The target was an XRE family transcriptional regulator from Alphaproteobacteria.

Target sequence: MDLRRTFAANVVKLRAERGISQEELAHLAEINRSYLSDLETGKTYVGLEIMGKIADVLGVEGADLLKKIKPSPKRK

Starting minibinder sequence: MSDEEVEKLLYERGELSKAYRNGEDVDFIEINEIYLDIVEEAERRGAKNLDAVFDILDMAFKGKLNEKLVDKLLKVLKQ

The two are predicted to dock like this:
């Protein structure tokens, strides 16, 4: 399991679904935008504190960001 | 990567994202790989306005891509 890729994809998916820009997510999570960019592109691993901050902004649990991505539930 | 390749990738992301939202058997990881390729190319070119890159990629995911956004991305990548 490639957790860096899974985390990155979950963050991109969730913030895009919520209409949050990368800059806005970095600001709300109080992290460096360059670091968030590295996280979203799978270039680095996320620390537990930062993962928690991102999860809080996105309204999920930190562990949810490490779960395999499923098809979108938003079909009508 | 050429500008033509970037444009093709951006349209591909839009089509895959549309299929994904429609419940078709599309792996979001595949859609995200295109996202990664475009961001990496922007960084390779030293693009100054990465905000615009991320915004356009998000719009492609949401199915809102058009010629003006594609042209904007290519312009941003040239800076």
């Amino acid at each position: 399991m490639d957790l860096r890729r899974t985390f990155a994809a979950n963050v991109v998916k969730l913030r895009a679904e919520r209409g949050i820009s990368q800059e806005e997510l970095a600001h709300l999570a109080e992290i460096n935008r360059s670091y968030l960019s590295d996280l979203e592109t799978g270039k680095t691993y996320v620390g537990l504190e930062i993962m928690g901050k991102i999860a809080d902004v996105l309204g999920v649990e930190g562990a949810d960001l490490l779960k395999k991505i499923k098809p979108s539930p938003k079909r009508k | 990567m050429s500008d033509e390749e970037v444009e093709k990738l951006l349209y591909e992301r839009g089509e895959l994202s549309k299929a994904y939202r429609n419940g078709e058997d599309v792996d979001f990881i595949e859609i995200n790989e295109i996202y990664l390729d475009i961001v990496e190319e922007a960084e390779r070119r030293g693009a100054k306005n990465l905000d615009a890159v991320f915004d356009i990629l998000d719009m492609a995911f949401k199915g809102k891509l058009n010629e003006k956004l594609v042209d904007k991305l290519l312009k941003v990548l040239k800076q």

All structures and binding outcomes described here were predicted by computation, not measured.

## Design 1: Ile29

Swapping Ile29 to Met, in the binder's second helix, was predicted to strengthen binding greatly. Isoleucine had only grazed the target's Ala9 and Ile69, whereas methionine settled against Ala9, although the binder's Phe28 and Asn32 lost their packing there. A longer, unbranched side chain probably reached this nonpolar patch more easily. Met29 became part of the working design.

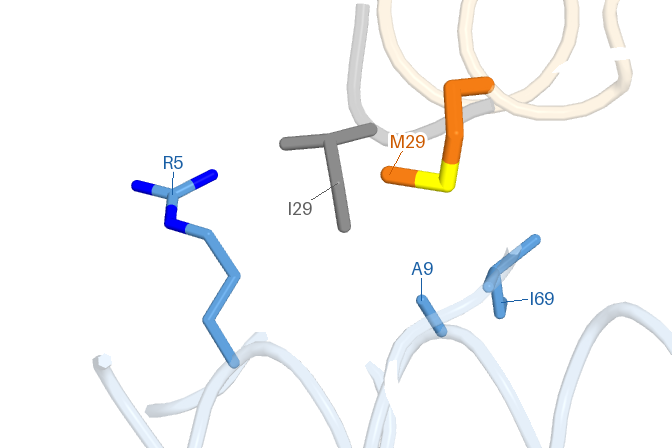
Ile29 to Met, with the old side chain in gray, the new one in orange, and the target's Arg5, Ala9 and Ile69 in blue. These views use one predicted model apiece and draw its polar contacts as dashes; the text counts only contacts that most of the models share.

## Design 2: Phe28

Changing the neighboring Phe28 to Gly was computed to be highly unfavorable. The ring had rested on the target's Val12 and Lys13, and without it no reliable complex was predicted. Glycine offers no side chain to bury and tends to destabilize helices, so both effects may have contributed. Phe28 stayed.

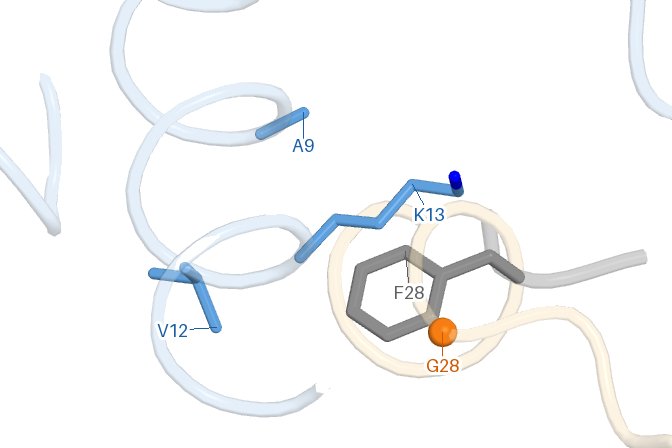
Phe28 to Gly, beside the target's Ala9, Val12 and Lys13.

## Design 3: Val26, Phe28 and Phe54

A design combining Val26 to Asn, Phe28 to Gln and Phe54 to Leu underperformed badly in silico and was dropped. Its placement on the target was uncertain. Previously, the loop residue Val26 had skimmed the target's Ser72, while Phe54, in the third helix, had covered the target's Gln22, Ser37 and Thr41. Given Design 2, losing the Phe28 ring was a plausible cause, though the swaps could not be separated.

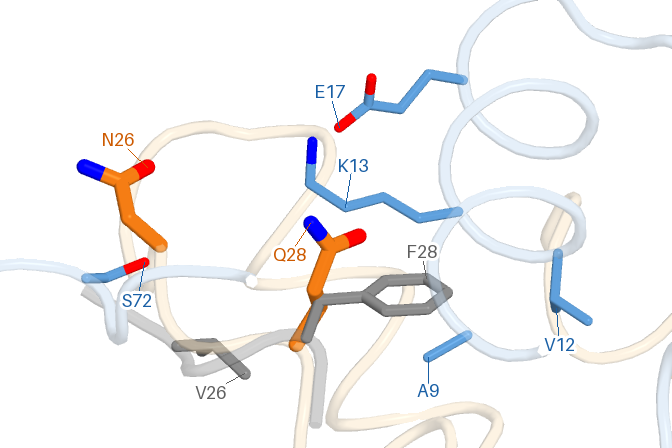
Phe28 to Gln and Val26 to Asn, overlaid on the earlier pose near the target's Val12, Lys13 and Ser72.

## Design 4: Tyr20, Phe54 and Lys62

With Tyr20 to Ala, Phe54 to Leu and Lys62 to Leu, the binder was predicted to bind more weakly. Ala20, in the first helix, could not keep tyrosine's hydrogen bond to the target's Glu17. Leu54 engaged the target's Arg33, and Leu62 lay against its Gly19, Ile20 and Ser21. The whole binder also shifted, breaking links from its Tyr35 and Glu43 to the target's Glu40 and Lys43, respectively. The new contacts apparently did not repay the losses, and no swap was kept.

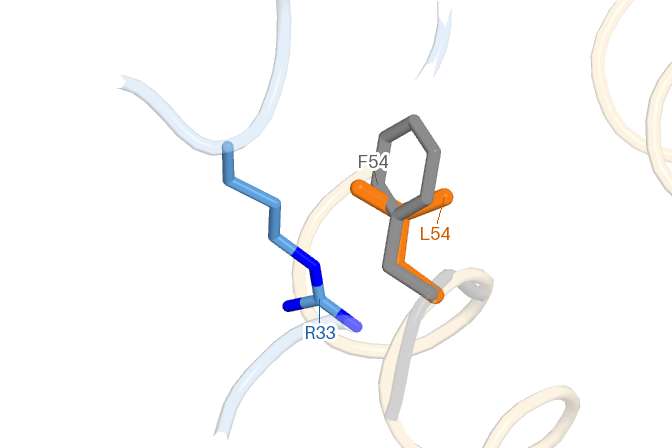
Phe54 to Leu near the target's Arg33, with the old binder overlaid on the new pose.

## Design 5: Asp25, Val26 and Asp58

Together, Asp25 to Glu, Val26 to Glu and Asp58 to Glu were predicted to weaken binding. The binder's loop let go of the target's Lys74 and Ser72. In the third helix, Glu58 preserved the salt bridge to the target's Arg15 and added contacts with its Ser21 and the backbone of its Gln22. The cost may have come from the loop or from accommodating a longer acid. The working design was unchanged.

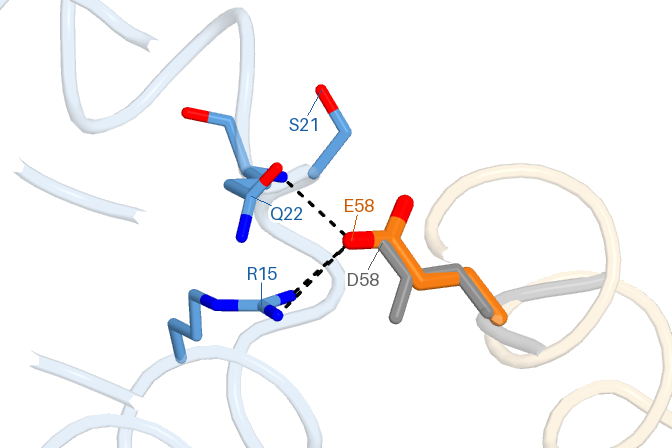
Asp58 to Glu, with the target's Arg15, Ser21 and Gln22.

## Design 6: Asp25, Asp27 and Phe54

The combination of Asp25 to Leu, Asp27 to Tyr and Phe54 to Leu was computed to be strongly unfavorable and was discarded. The loop aspartates had sat against the target's Lys74 and at the edge of its Pro71, respectively. No dependable bound arrangement emerged to show what their replacements did. Leu54 again appeared in a losing design, but had not been tested alone.

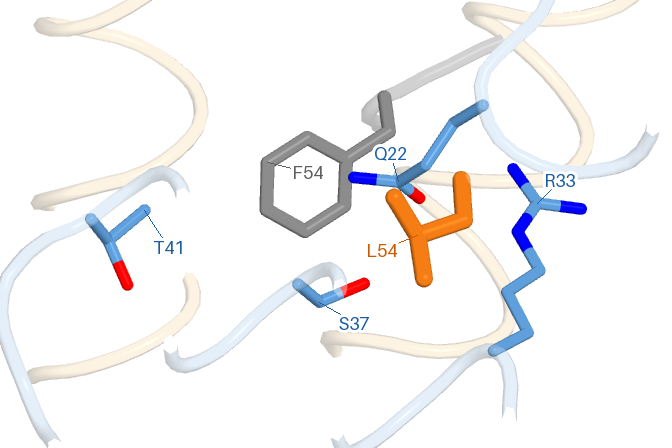
Phe54 to Leu, overlaid on the earlier pose among the target's Gln22, Arg33, Ser37 and Thr41.

## Design 7: Asp51

The single swap Asp51 to Ala, in the third helix, underperformed in silico. Aspartate had held the target's Arg33 through packing, a salt bridge and a backbone hydrogen bond. Alanine made no lasting contact, and the binder's Asp55 lost its own bridge to that arginine. Asp51, which was retained, may therefore have helped position Arg33 for both acids.

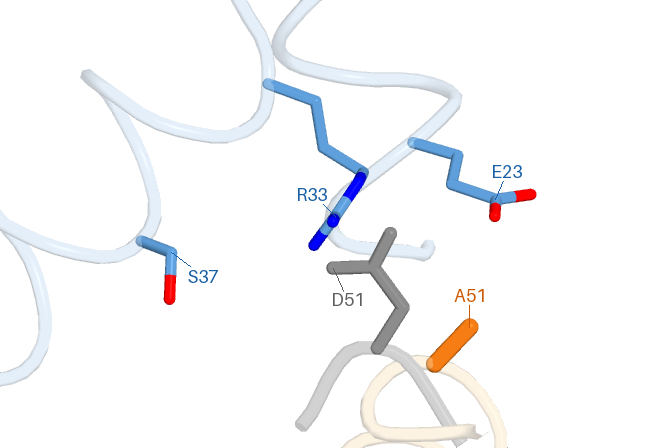
Asp51 to Ala, near the target's Glu23, Arg33 and Ser37.

## Design 8: Asp58

Reversing a charge with Asp58 to Lys was predicted to weaken binding sharply. Aspartate had paired with the target's Arg15, and the lysine variant could not be placed with confidence. Replacing an attraction with a repulsion between positive charges was the likely reason. Asp58 remained.

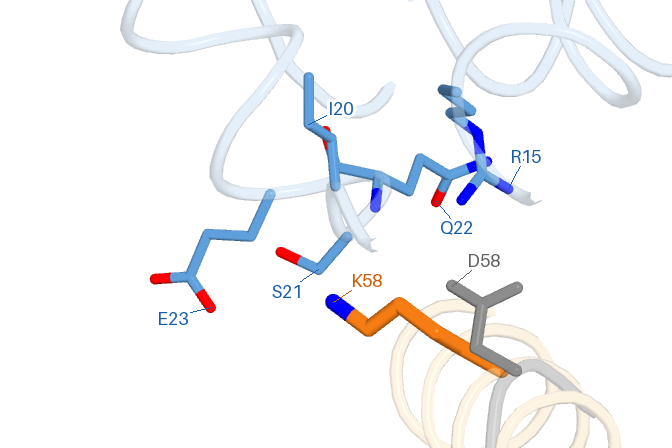
Asp58 to Lys, overlaid on the earlier pose beside the target's Arg15, Ser21 and Gln22.

## Design 9: Asn32

A design carrying Asn32 to Tyr, in the second helix, outperformed the working design in silico. Asparagine had made only glancing contact with the target's Ala9 and Val12. Tyrosine spread across the target's Ala8, Ala9 and Val12 and hydrogen-bonded to the backbone of its Glu40. The small alanines seemingly left room for a ring, whose hydroxyl could then reach a polar partner. Tyr32 was carried forward.

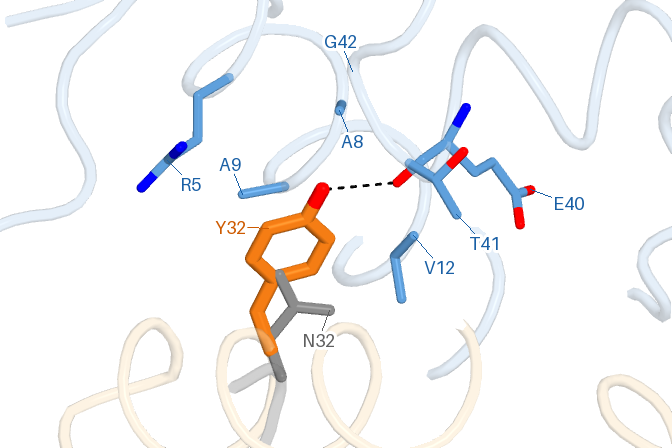
Asn32 to Tyr, with the target's Ala8, Ala9, Val12 and Glu40.

## Design 10: Glu33 and Phe54

After Glu33 to Asp and Phe54 to Thr, the binder was predicted to bind much more tightly. Glu33 had lacked a stable partner in the working design, whereas the shorter Asp33 formed a salt bridge with the target's Arg5. Thr54 still touched the target's Gln22 but gave up its Ser37 and Thr41, and the binder's Tyr35 took up contact with Thr41. A better-placed charge, an easier fit or both could have explained the gain. Both swaps entered the working design.

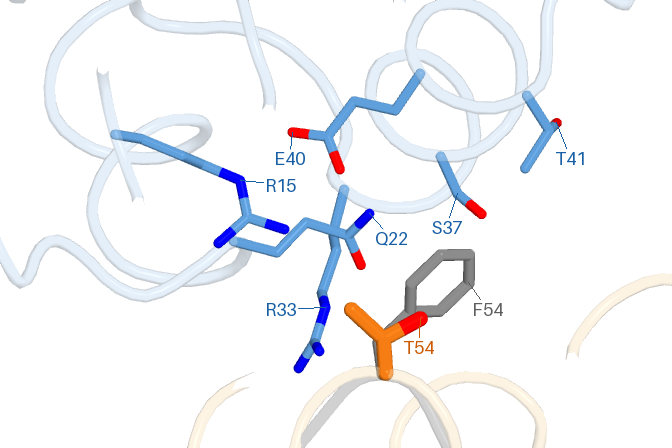
Phe54 to Thr, among the target's Gln22, Ser37 and Thr41.

## Design 11: Tyr20

Swapping Tyr20 to Lys was computed to be very unfavorable. Tyrosine had both leaned on and hydrogen-bonded to the target's Glu17, which lysine scarcely reached despite its complementary charge. The binder's Tyr35 also came away from the target's Thr41. A flexible positive side chain seemed a poor substitute for the ring and its hydroxyl, and Tyr20 stayed.

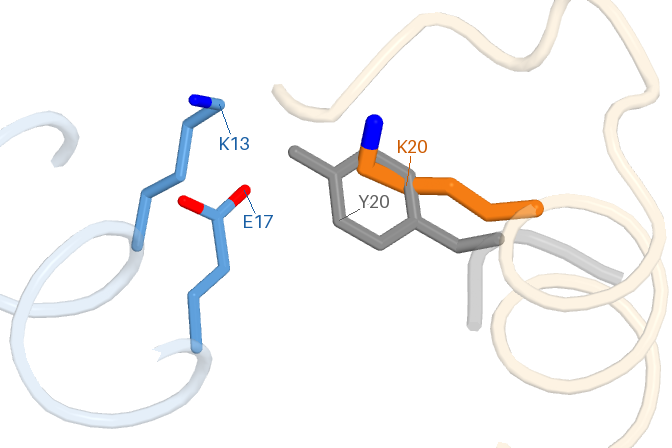
Tyr20 to Lys, beside the target's Lys13 and Glu17.

## Design 12: Thr54 and Lys72

Pairing Thr54 to Tyr with Lys72 to Glu was predicted to weaken binding. Tyr54 extended from the target's Gln22 onto its Ser37 and Thr41, while the binder's Tyr35 traded contact with Thr41 for a hydrogen bond to the target's Arg15. Position 72, in the binder's fourth helix, had no persistent target contact in either form. These contacts did not clearly explain the loss, and neither swap was adopted.

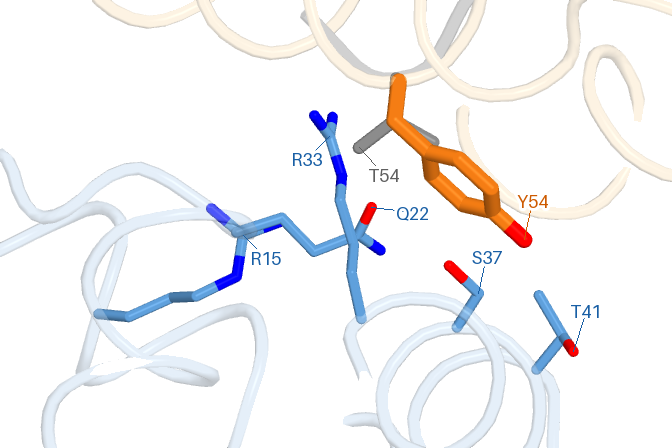
Thr54 to Tyr, with the target's Arg15, Gln22, Ser37 and Thr41.

## Design 13: Tyr20

The design with Tyr20 to Glu underperformed by a wide margin in silico and was set aside. Glutamate lost the hold on the target's Glu17 and merely brushed its Lys13. Repulsion from Glu17 was possible, but since lysine had also fared poorly, the missing tyrosine was the simpler explanation.

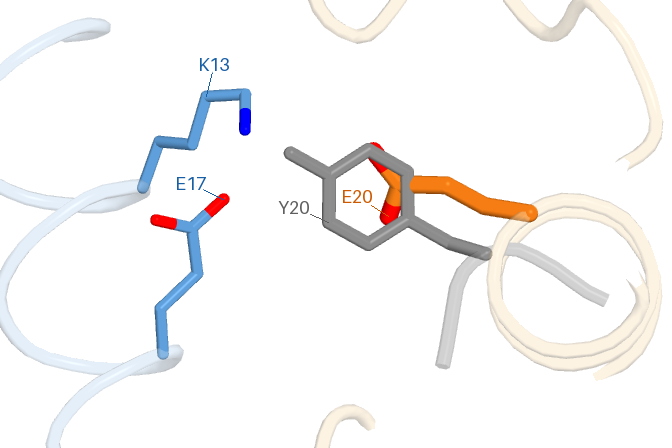
Tyr20 to Glu, beside the target's Lys13 and Glu17.

## Design 14: Thr54 and Lys75

With Thr54 to Tyr and Lys75 to Glu, the binder was predicted to bind more weakly. Tyr54 again covered the target's Gln22, Ser37 and Thr41, and position 75, in the fourth helix, stayed off the interface. The binder's Tyr35 and Lys62 lost their packing against the target's Thr41 and Gly19, respectively. As in Design 12, the tyrosine's effect could not be told apart from that of a charge reversal. Both swaps were dropped.

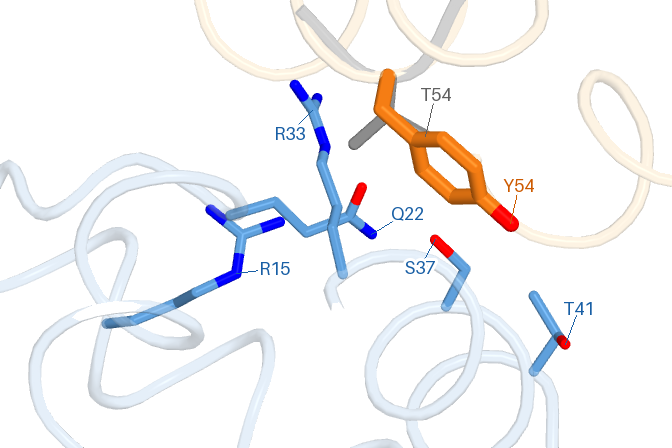
Thr54 to Tyr, near the target's Gln22, Ser37 and Thr41.

## Design 15: Tyr35

Changing Tyr35 to Lys, in the second helix, left predicted binding about the same. Tyrosine had hydrogen-bonded to the target's Glu40 and rested on its Thr41. Lysine formed a salt bridge with Glu40 and lay along the target's Val12, but also approached its positive Arg15. Gains and penalties may have canceled, and the working design kept Tyr35.

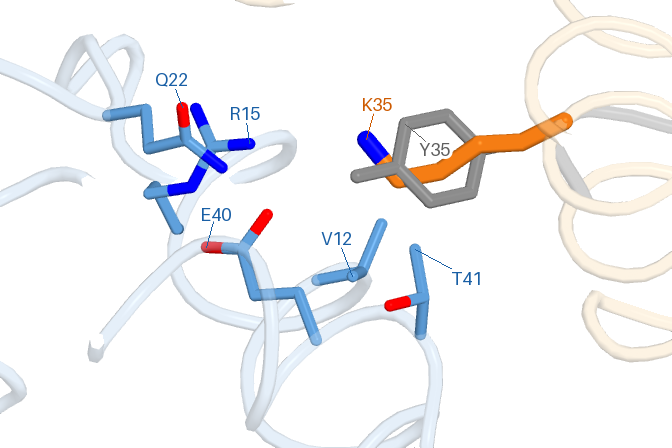
Tyr35 to Lys, among the target's Val12, Arg15, Glu40 and Thr41.

## Design 16: Met29

Shortening Met29 to Ala was computed to be unfavorable. By this stage methionine nestled against the target's Arg5, Ala9 and Ile69, whereas alanine only skimmed Arg5 and Ile69. The binder's Phe28 also lost its packing with Ile69. As in Design 1, reach appeared to matter here, and Met29 was kept.

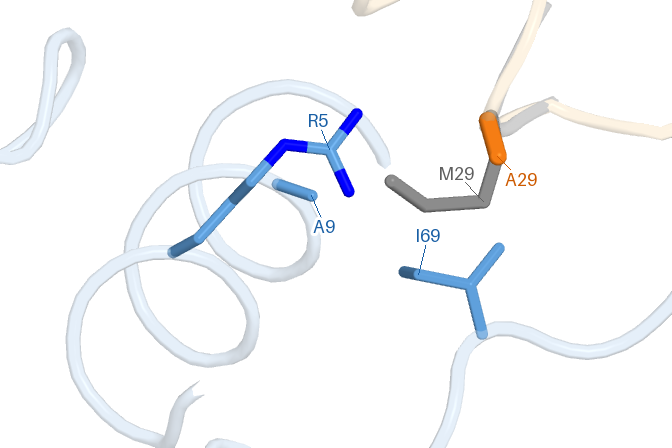
Met29 to Ala, with the target's Arg5, Ala9 and Ile69.

## Design 17: Arg13, Thr54 and Lys78

Together, Arg13 to Phe, Thr54 to Tyr and Lys78 to Ser were predicted to strengthen binding. Tyr54 kept contact with the target's Gln22 and added its Ser37, while the binder's Tyr35 left the target's Thr41 and hydrogen-bonded to its Arg15. Binder positions 13 and 78, in the first and fourth helices, had no stable target contact before or after. Since Tyr54 had also appeared in losing designs, the contacts did not reveal the source of the gain. All three swaps joined the working design.

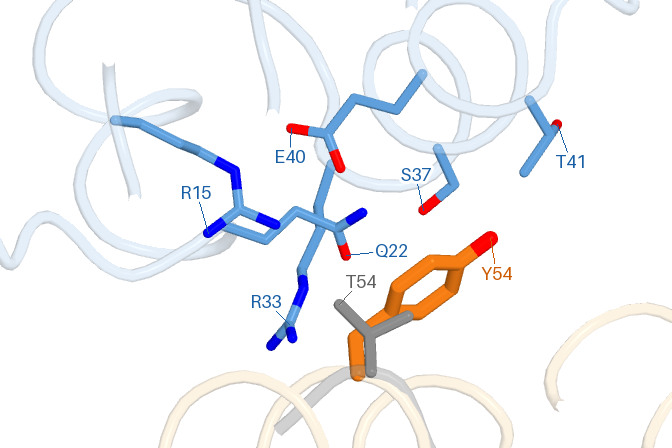
Thr54 to Tyr, beside the target's Arg15, Gln22 and Ser37.

## Design 18: Tyr32

Swapping Tyr32 to Val gave a binder predicted to bind far more weakly, with no trustworthy model of the complex. Although nonpolar, valine was probably too short to span the target's Ala8, Ala9 and Val12, and it had no hydroxyl to offer the backbone of the target's Glu40. Tyr32 was retained.

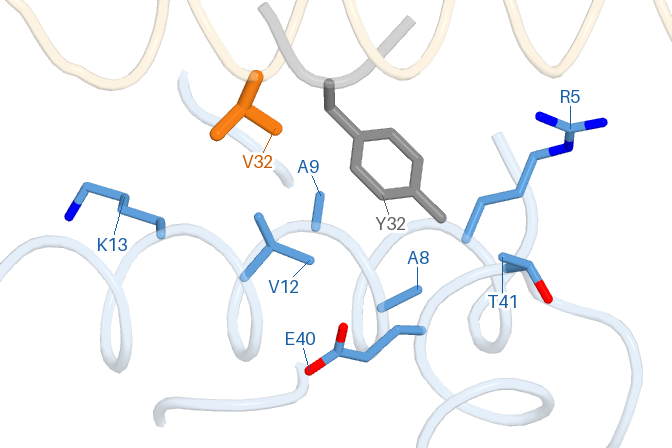
Tyr32 to Val, near the target's Ala8, Ala9, Val12 and Glu40.

## Design 19: Phe28 and Tyr32

The pair Phe28 to Glu and Tyr32 to Ala underperformed severely in silico and was rejected. The rings had jointly covered the target's Ala8, Ala9, Val12, Lys13 and Ile69, and without them no convincing binding position was found. This agreed with Designs 2 and 18, where removing either ring alone had been very costly.

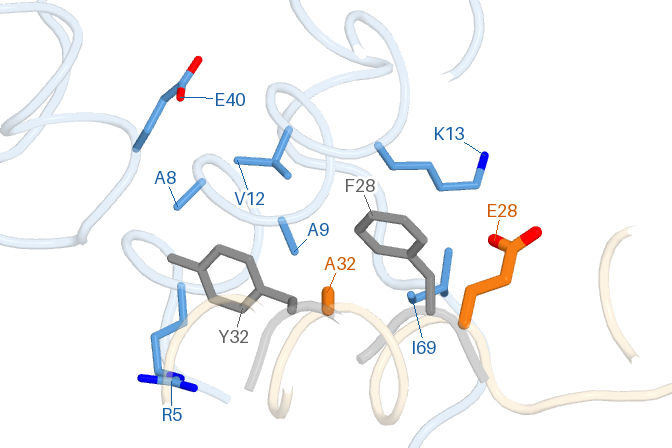
Phe28 to Glu and Tyr32 to Ala, with the target's Ala8, Ala9, Val12, Lys13 and Ile69.

## What the predictions favored

Design 17 was the best overall and was predicted to bind far more tightly than the starting binder. Its net swaps were Arg13 to Phe, Ile29 to Met, Asn32 to Tyr, Glu33 to Asp, Phe54 to Tyr and Lys78 to Ser, and its interface was modeled with confidence.

Final sequence: MSDEEVEKLLYEFGELSKAYRNGEDVDFMEIYDIYLDIVEEAERRGAKNLDAVYDILDMAFKGKLNEKLVDKLLKVLSQ

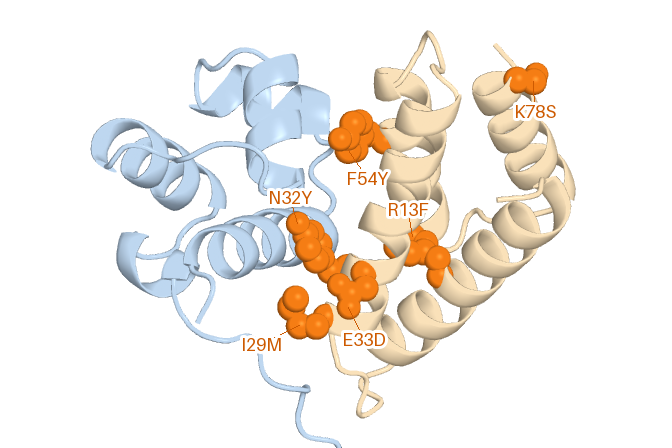
The whole final complex, with the target in pale blue, the binder in pale orange and the side chains that differ from the start as orange spheres.

The predictions favored large side chains on the binder's second helix, covering the target's nonpolar patch of Ala8, Ala9, Val12 and Ile69. Single swaps supported an aromatic ring at 28, a long, flexible methionine at 29, and a tyrosine at 32 that both packed and hydrogen-bonded. They also supported Tyr20 against the target's Glu17.

Around this patch, the predictions favored acids facing the target's arginines: Asp51 at Arg33, Asp58 at Arg15 and, less certainly because it was never tested alone, Asp33 at Arg5. Binder position 35 accepted either tyrosine or lysine as a partner for the target's Glu40. Position 54 showed no clear preference, since it always changed alongside other residues.

The swaps to avoid, by these predictions, were those that removed the rings at binder positions 28 or 32, shortened Met29, replaced Tyr20 with either charge, or took the negative charge from Asp51 or Asp58.